# Designing a minibinder against a PTS system enzyme IIA component

The target is a PTS system enzyme IIA component from Chlamydiota.

Target sequence: MKKIYNYIKEELIGFFDPKSRDEAIADMVEMAHAQFFLQDQEQFLKAIFEREKIVSTGIGLGVAIPHAKLTHVDDFFIVIGCLKNGVEWNAMDGQPVRIVFLIGGPDDKQTEYLQILSGLTVAIKDDARRKKILNAQSRAEIMDVFKNL

Starting binder sequence: MTKKEREKNISDAKWDIESILAIFYASGGIDERAEKIKEKYEKKLSGDPEENKKILKEFIKEVKQ

In silico complex, binder last:
């Protein structure tokens, strides 16, 4: 299994001020599209919204991991969103979300997808790591958080 | 519905169970019960995506307990 750092790209790290969960997801999907990680924004948005309806991806402590599998995508990608203000996500602990890991990838590599989800959620449970992300003022600082994982 | 579609629907539902458990595990909401609950609900899955949605809702309800 590759280290989670290998899935994180500086150009897919953004600082956003969305008014809602759906706007946050749309902003981050747009970033992935603009950086050429996916072709069909509408397909991805629909897939993520359908997944969120099943049960919130707000895992608590201000973190959400919206995700969906895609057809016609060859590689995994992670968009990291640092939200200026907390956004309601119906999270497991009732807290608003400030850190978002939006994950996309092929639907025929389900085992690798689960490994990325698990590795990322384990990595973000560390309080010090979350504080570093919340205090970060640059993409490079966020990259450094995941270095050596 | 084709055999491939039924197999994909079962595979997708298994993936949904696994990914949701990862979320609940990350939130601290489930632990040693995870494997028993996973096995119980994976056995109920079928090739029918509407039945699988109902099964997934029951799974989520039990996991939250």
């Amino acid at each position: 299994m590759k280290k989670i750092y290998n899935y994180i790209k500086e150009e897919l790290i953004g600082f956003f001020d969305p008014k809602s969960r759906d706007e946050a997801i749309a902003d981050m999907v747009e970033m992935a599209h603009a950086q050429f990680f996916l072709q069909d924004q509408e397909q991805f948005l629909k897939a993520i919204f359908e997944r969120e309806k099943i049960v919130s991806t707000g895992i608590g402590l201000g973190v959400a991991i919206p995700h969906a599998k895609l057809t016609h995508v060859d590689d995994f990608f992670i968009v990291i969103g640092c939200l200026k203000n907390g956004v309601e996500w119906n999270a497991m602990d009732g807290q608003p979300v400030r850190i978002v890991f939006l994950i996309g990838g092929p639907d025929d590599k389900q085992t690798e997808y689960l490994q990325i989800l698990s590795g990322l959620t384990v990595a973000i449970k560390d309080d010090a790591r979350r504080k570093k992300i919340l205090n970060a003022q640059s993409r490079a600082e966020i990259m450094d958080v995941f270095k050596n994982l | 519905m084709t055999k491939k579609e039924r197999e994909k629907n079962i595979s997708d539902a298994k993936w949904d169970i696994e990914s949701i458990l990862a979320i609940f595990y990350a939130s601290g909401g489930i632990d040693e019960r995870a494997e028993k609950i996973k096995e119980k609900y994976e056995k109920k899955l079928s090739g029918d995506p509407e039945e699988n949605k109902k099964i997934l809702k029951e799974f989520i309800k039990e996991v939250k307990q």

All structures and effects described here come from a structural model, and are plausible predictions rather than measurements.

## Trial 1

What happens with tyrosine in place of Asp16 and alanine in place of Ile23, both in the binder's first helix?

Result: The pair is predicted to be strongly deleterious and is discarded. Asp16 has no steady contact, whereas Ile23 rests against target Thr57, Ile59 and Ile65. Alanine may be too short for that largely hydrophobic patch, but the variant cannot be placed reliably, and either substitution could be responsible.

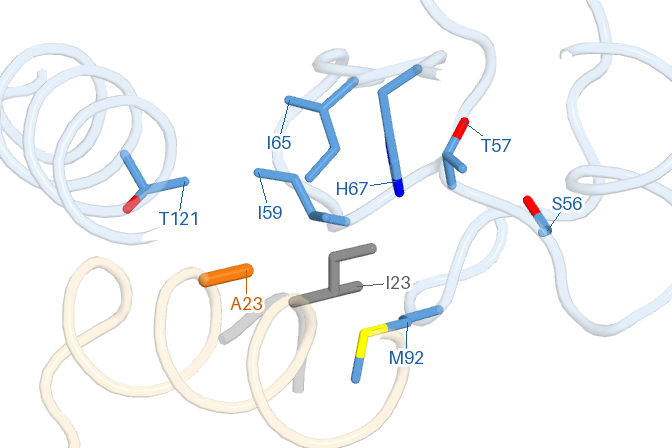
Alanine in place of Ile23 near target Thr57, Ile59 and Ile65, with the old side chain gray, the new one orange and target residues blue. In every panel, a dashed line is a polar contact in that particular model; only those that persist from model to model count as bonds in the text.

## Trial 2

How does the binder fare with leucine in place of both Ser11 and Trp15, in the first helix?

Result: These substitutions are predicted to destabilize the complex greatly and are dropped. Ser11 hydrogen-bonds to target Gln110, and Trp15 lies against target Lys69, Gln110, Tyr113 and Leu114. Leucine offers neither a hydroxyl nor a broad ring, although the variant's position is too uncertain to show which loss matters.

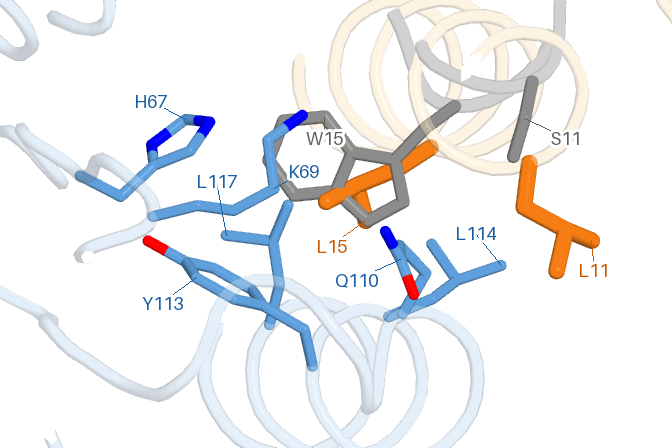
Leucine in place of Ser11 and Trp15, with target Lys69, Gln110, Tyr113 and Leu114.

## Trial 3

What follows from isoleucine in place of Ser19, in the first helix, and alanine in place of Ser27, in the loop after it?

Result: The combination is predicted to be highly deleterious, so the parent sequence stays. Ser19 only grazes target His67, Leu114 and Leu117, while Ser27 sits against target Ile59 and Met92. Both substitutions remove a hydroxyl, but no dependable binding arrangement emerges to explain the result.

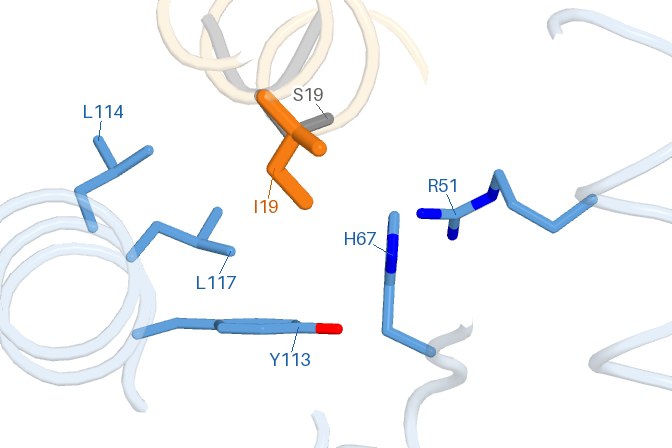
Isoleucine in place of Ser19, near target His67, Leu114 and Leu117.

## Trial 4

What is the effect of glycine in place of loop residue Ser27 and valine in place of Ile60, in the third helix?

Result: The pair is predicted to be beneficial and enters the parent sequence. Gly27 gives up serine's contacts and just brushes target Ser118, Thr121 and Val122. Ile60 only skimmed target Ile54, but Val60 packs against target Val55.

Binder Trp15 also gains target Leu117, and binder Lys53 forms a salt bridge with target Glu50, while binder Asp12 loses its hydrogen bond to target Gln110. Glycine's flexibility may let the binder settle differently, though neither substitution can be credited alone.

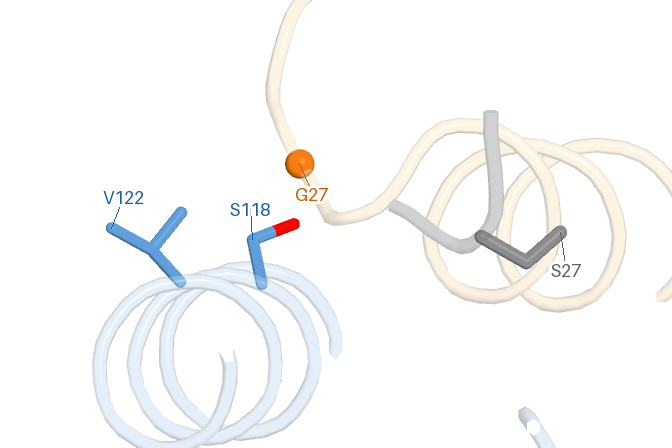
Glycine in place of Ser27 near target Ser118 and Val122, with the old binder superimposed on the new pose.

## Trial 5

How does the complex respond to isoleucine in place of Trp15 and phenylalanine in place of Gly27?

Result: A large destabilization is predicted, and neither is kept. Ile15 retains target Gln110, Tyr113 and Leu114, but loses tryptophan's contacts with His67, Lys69 and Leu117 and its hydrogen bond to the Gln110 backbone. Phe27 reaches target Ile59 and Leu61, yet binder Phe24 leaves target Val55. Lost contacts at position 15 or a crowded loop could each contribute.

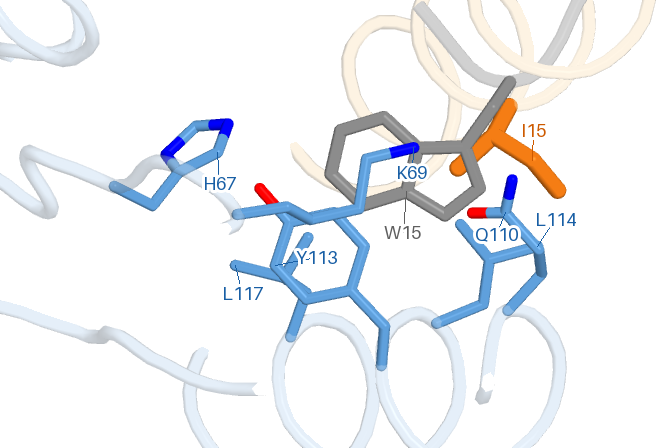
Isoleucine in place of Trp15, with target His67, Lys69, Gln110, Tyr113, Leu114 and Leu117.

## Trial 6

What does phenylalanine in place of Trp15 do by itself?

Result: It is predicted to stabilize the complex and is carried forward. The smaller ring still meets target Lys69, Gln110, Tyr113 and Leu114, but gives up His67, Leu117 and the backbone hydrogen bond. These contacts do not explain the gain, though they suggest that tryptophan's full bulk is unnecessary.

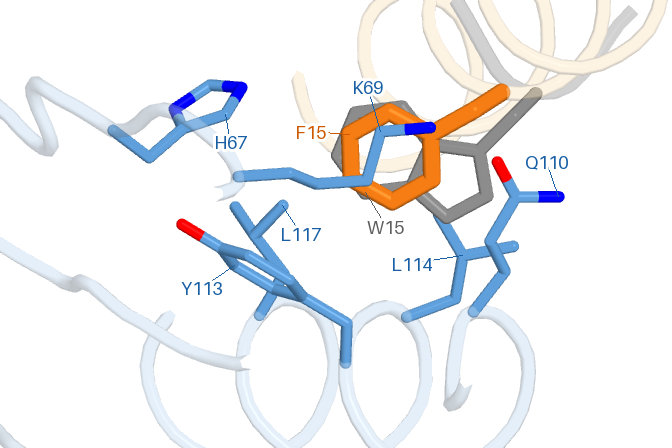
Phenylalanine in place of Trp15, with target Lys69, Gln110, Tyr113 and Leu114.

## Trial 7

What happens with tyrosine in place of Asp16 and glutamate in place of Ser19?

Result: Together they are predicted to be deleterious and are set aside. Both original residues touch the target only lightly. Tyr16 now lies against target Arg51 and Ile54, and Glu19 forms a salt bridge with target Arg51 and a hydrogen bond to His67. However, binder Asp12 loses its salt bridge with target Lys69, so the new contacts may come at the expense of better ones.

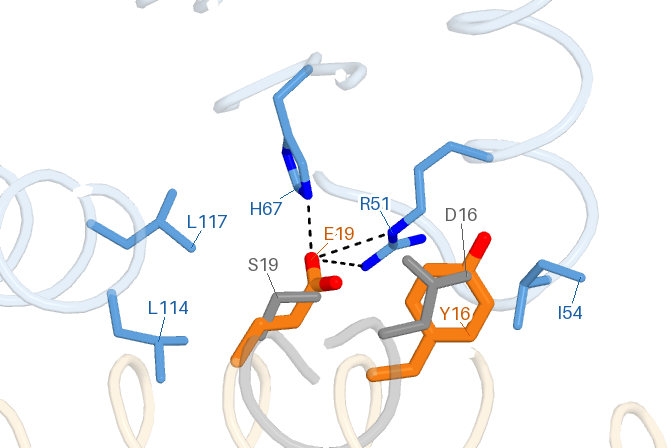
Tyrosine in place of Asp16 and glutamate in place of Ser19, with target Arg51, Ile54 and His67.

## Trial 8

What comes of histidine in place of Phe15, asparagine in place of Asp16, glutamate in place of Ser19 and, in the third helix, methionine in place of Leu56?

Result: The set is predicted to be beneficial, and all four join the parent sequence. His15 hydrogen-bonds to target Lys69 and stays against Gln110, leaving Tyr113 and Leu114. Glu19 now packs against those two and Leu117, forms a salt bridge with Lys69 and hydrogen-bonds to Gln110. Asn16 moves onto target Ile54 as binder position 56 loosens from it.

The salt bridges from binder Asp12 and Lys53 are lost. Glutamate has different partners than in trial 7, perhaps because the smaller histidine makes room, but no substitution is isolated here.

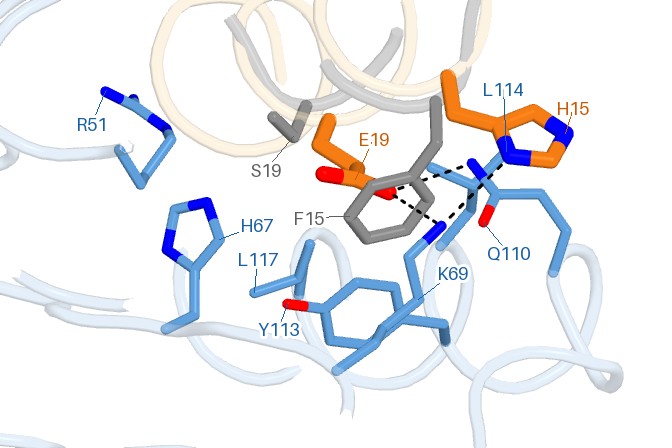
Histidine in place of Phe15 and glutamate in place of Ser19, with target Lys69, Gln110, Tyr113, Leu114 and Leu117.

## Trial 9

What is the effect of isoleucine in place of Glu19 alone?

Result: It is predicted to destabilize the complex severely, so glutamate stays. Ile19 keeps target Tyr113, Leu114 and Leu117 and adds His67, but cannot make the salt bridge to Lys69 or the hydrogen bond to Gln110. Hydrophobic contact apparently cannot replace the carboxylate's polar interactions.

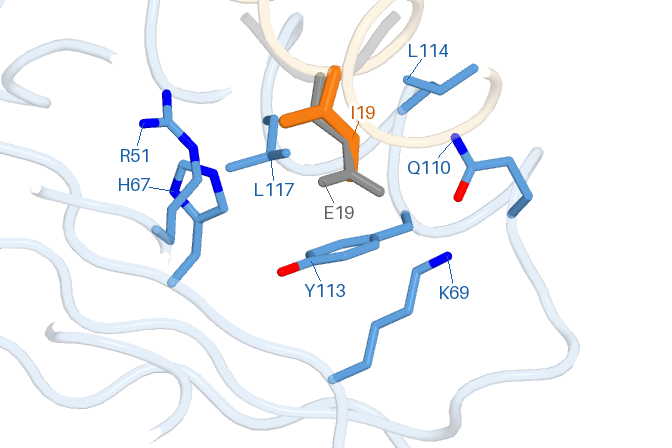
Isoleucine in place of Glu19, with target His67, Lys69, Gln110, Tyr113, Leu114 and Leu117.

## Trial 10

How does the binder fare with phenylalanine in place of His15, leucine in place of Glu18 and valine in place of Phe24, all in the first helix, plus serine in place of loop residue Ala26?

Result: This group is predicted to be deleterious and is not retained. Phe15 again covers target Tyr113 and Leu114, while binder Glu19 loses target Lys69, Gln110 and Tyr113. Leu18 drops a hydrogen bond to target Gln110, Val24 loses target Ile59, and Ser26 loses target Ser118 while hydrogen-bonding to Lys125. The ring may displace Glu19, although the other substitutions could also contribute.

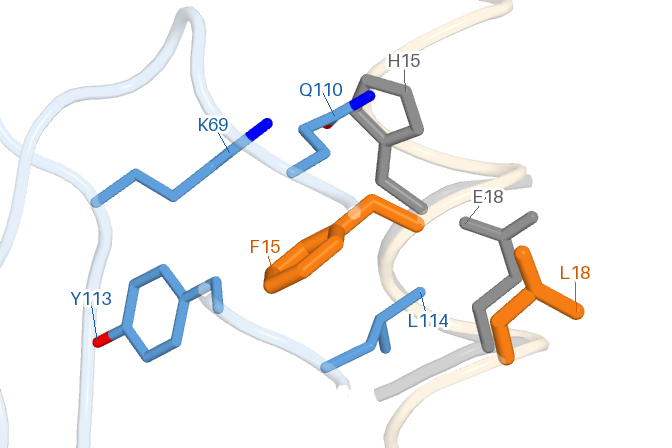
Phenylalanine in place of His15 and leucine in place of Glu18, with target Lys69, Gln110, Tyr113 and Leu114.

## Trial 11

What follows from valine in place of Glu19 and tyrosine in place of Gly27?

Result: The pair is predicted to be strongly deleterious and is discarded. The model finds no reliable placement for the variant. Valine removes the carboxylate that engages target Lys69 and Gln110, which could be enough given trial 9. Tyrosine also adds bulk where glycine scarcely touches target Val122.

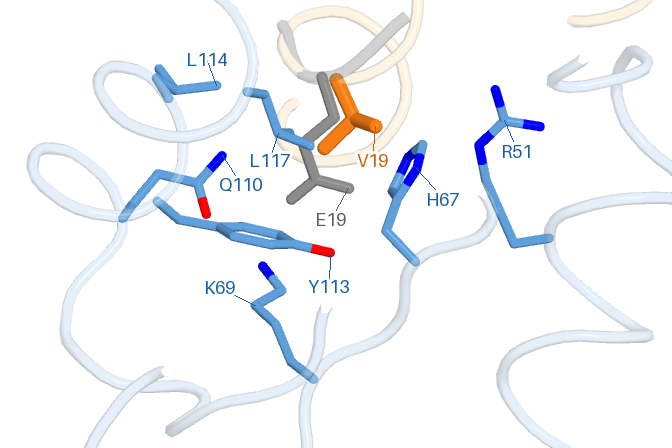
Valine in place of Glu19 near target Lys69 and Gln110, with the variant superimposed on the earlier design's pose.

## Trial 12

What does alanine in place of Glu18 do?

Result: It is predicted to be neutral, and the parent sequence is unchanged. Ala18 still touches target Leu114 but cannot hydrogen-bond to Gln110, while binder Ala22 gains contact with target Ser118. Unlike its neighbor at position 19, this glutamate appears dispensable.

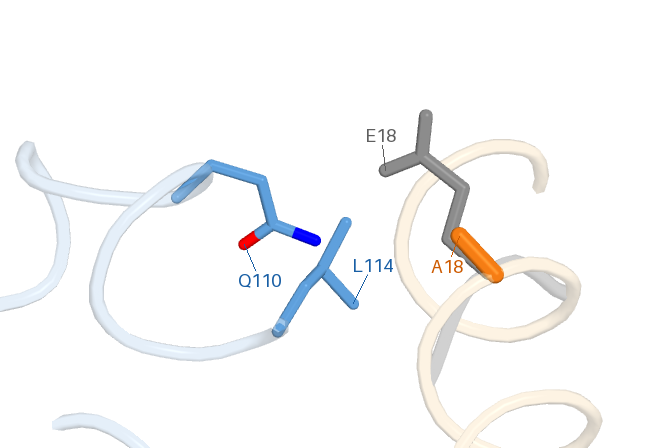
Alanine in place of Glu18, with target Gln110 and Leu114.

## Trial 13

What happens with tyrosine in place of Ile20 and tryptophan in place of Ile23, both in the first helix?

Result: These substitutions are predicted to destabilize the complex greatly and are dropped. Tyr20 keeps target Val55 and trades Arg51 for Met92. Trp23 adds target Ser56 to isoleucine's contacts with Thr57, Ile59, His67 and Leu117. Meanwhile, binder Asn16, Phe24 and Ala26 lose target Ile54, Ile59 and Ser118, respectively, suggesting that the large rings disturb the surrounding fit.

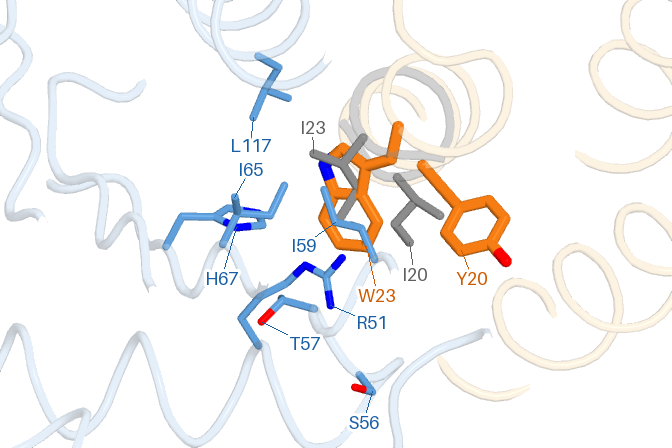
Tyrosine in place of Ile20 and tryptophan in place of Ile23, with target Arg51, Ser56, Thr57, Ile59, His67 and Leu117.

## Trial 14

What is the effect of aspartate in place of Glu18 and leucine in place of Met56?

Result: The pair is predicted to stabilize the complex and becomes part of the parent sequence. The shorter Asp18 keeps target Leu114 without the hydrogen bond to Gln110. The restored Leu56 packs against target Ile54, which methionine only grazed.

Binder Lys57 also meets target Ile54, binder Lys53 regains target Glu50, and binder His15 adds a backbone hydrogen bond with target Gln110. Despite some lost packing at binder positions 16, 20 and 23, a better-seated third helix may explain the gain, though the substitutions are not tested separately.

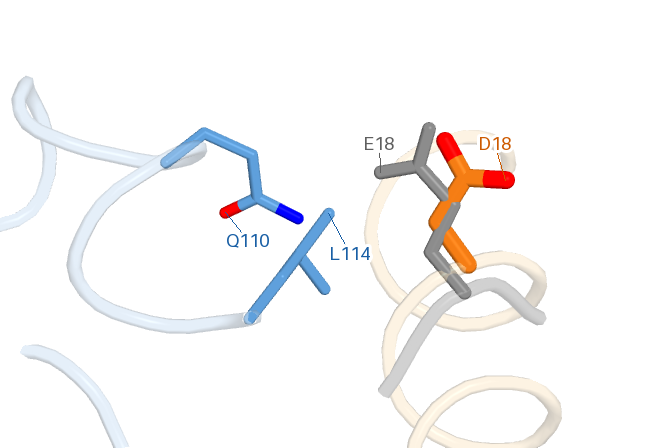
Aspartate in place of Glu18, with target Gln110 and Leu114.

## Trial 15

What comes of methionine in place of His15, phenylalanine in place of Glu19, leucine in place of first-helix residue Ala22 and asparagine in place of Gly27?

Result: The set is predicted to be highly deleterious, and none is kept. The binder shifts, and positions 15 and 19 lose their polar bonds to target Lys69 and Gln110. Met15 lies against target Gln110, Tyr113 and Leu114, and Phe19 against Ile59, His67 and Leu117. Leu22 reaches target Leu117, Ser118 and Thr121, where alanine made little contact, and Asn27 hydrogen-bonds to the target's Ile59 backbone. These gains seemingly cannot offset the lost polar network.

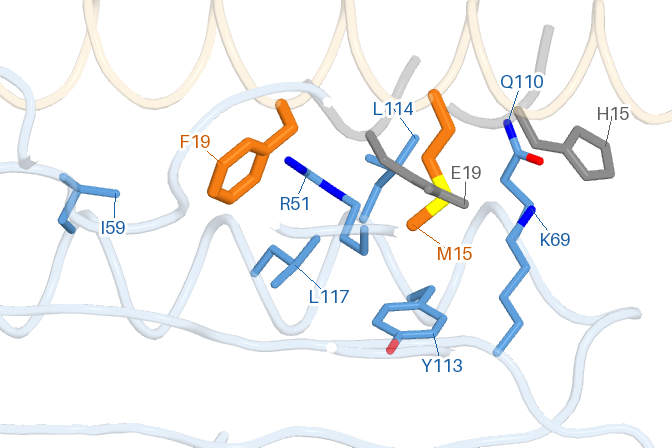
Methionine in place of His15 and phenylalanine in place of Glu19, with target Ile59, Lys69, Gln110, Tyr113, Leu114 and Leu117.

## Trial 16

How does the complex respond to tyrosine in place of His15 and isoleucine in place of Leu56?

Result: A large destabilization is predicted, so the parent sequence stays. Ile56 touches target Ile54 just as leucine does. Tyr15 packs against target Lys69, Gln110 and Leu114 without histidine's hydrogen bonds, and binder Glu19 turns from Lys69 and Gln110 toward target Arg51 and His67. As in trial 10, a larger ring may displace the glutamate, though a cost from isoleucine cannot be excluded.

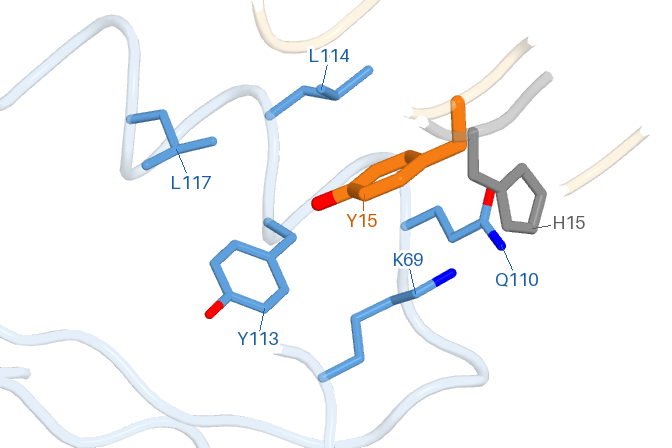
Tyrosine in place of His15, with target Lys69, Gln110 and Leu114.

## Trial 17

What happens with aspartate in place of His15 and valine in place of Ile23?

Result: The pair is predicted to be neutral and is not adopted. Asp15 stays against target Gln110 and forms a salt bridge with Lys69 where histidine made a hydrogen bond. Val23 keeps target Ile65 but loses Leu117. Both may be tolerated, or a gain from one may offset a loss from the other.

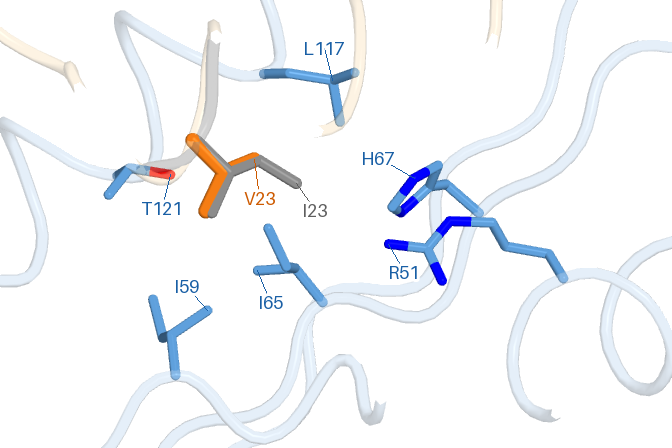
Valine in place of Ile23, with target Ile65 and Leu117.

## What this target wants from a binder

The best design comes from trial 14. It differs from the start by His15, Asn16, Asp18, Glu19, Gly27 and Val60, and is predicted to be far better, with a confidently modelled interface.

Final binder sequence: MTKKEREKNISDAKHNIDEILAIFYAGGGIDERAEKIKEKYEKKLSGDPEENKKILKEFVKEVKQ

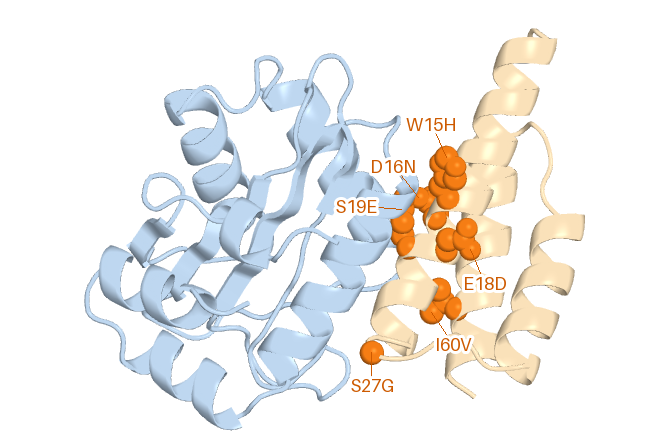
The whole final complex, with the target pale blue, the binder pale orange and side chains that differ from the start as orange spheres.

The predictions favor glutamate at binder position 19, with its carboxylate engaging target Lys69 and Gln110 and its carbon chain against Tyr113, Leu114 and Leu117. Beside it, they favor a compact polar residue at position 15 that also reaches Lys69, either histidine or possibly aspartate. Position 18 touches target Leu114 and appears to need no hydrogen bond.

Hydrophobic residues carry much of the remaining modelled interface. Binder Ile20 meets target Val55, Ile23 meets Ile65 and Leu117, and Phe24 meets Met92. The favored loop is small, with Ala26 against target Ser118 and Thr121, followed by Gly27. In the third helix, binder Leu56 and Lys57 rest on target Ile54, Val60 rests on target Val55, and Lys53 pairs with target Glu50.

The clearest thing to avoid is a hydrophobic residue at position 19. The predictions also disfavor large rings at position 15 once Glu19 is present, tyrosine at 16 or 20, alanine or tryptophan at 23, and replacing Gly27, although each of these is tested only alongside other substitutions.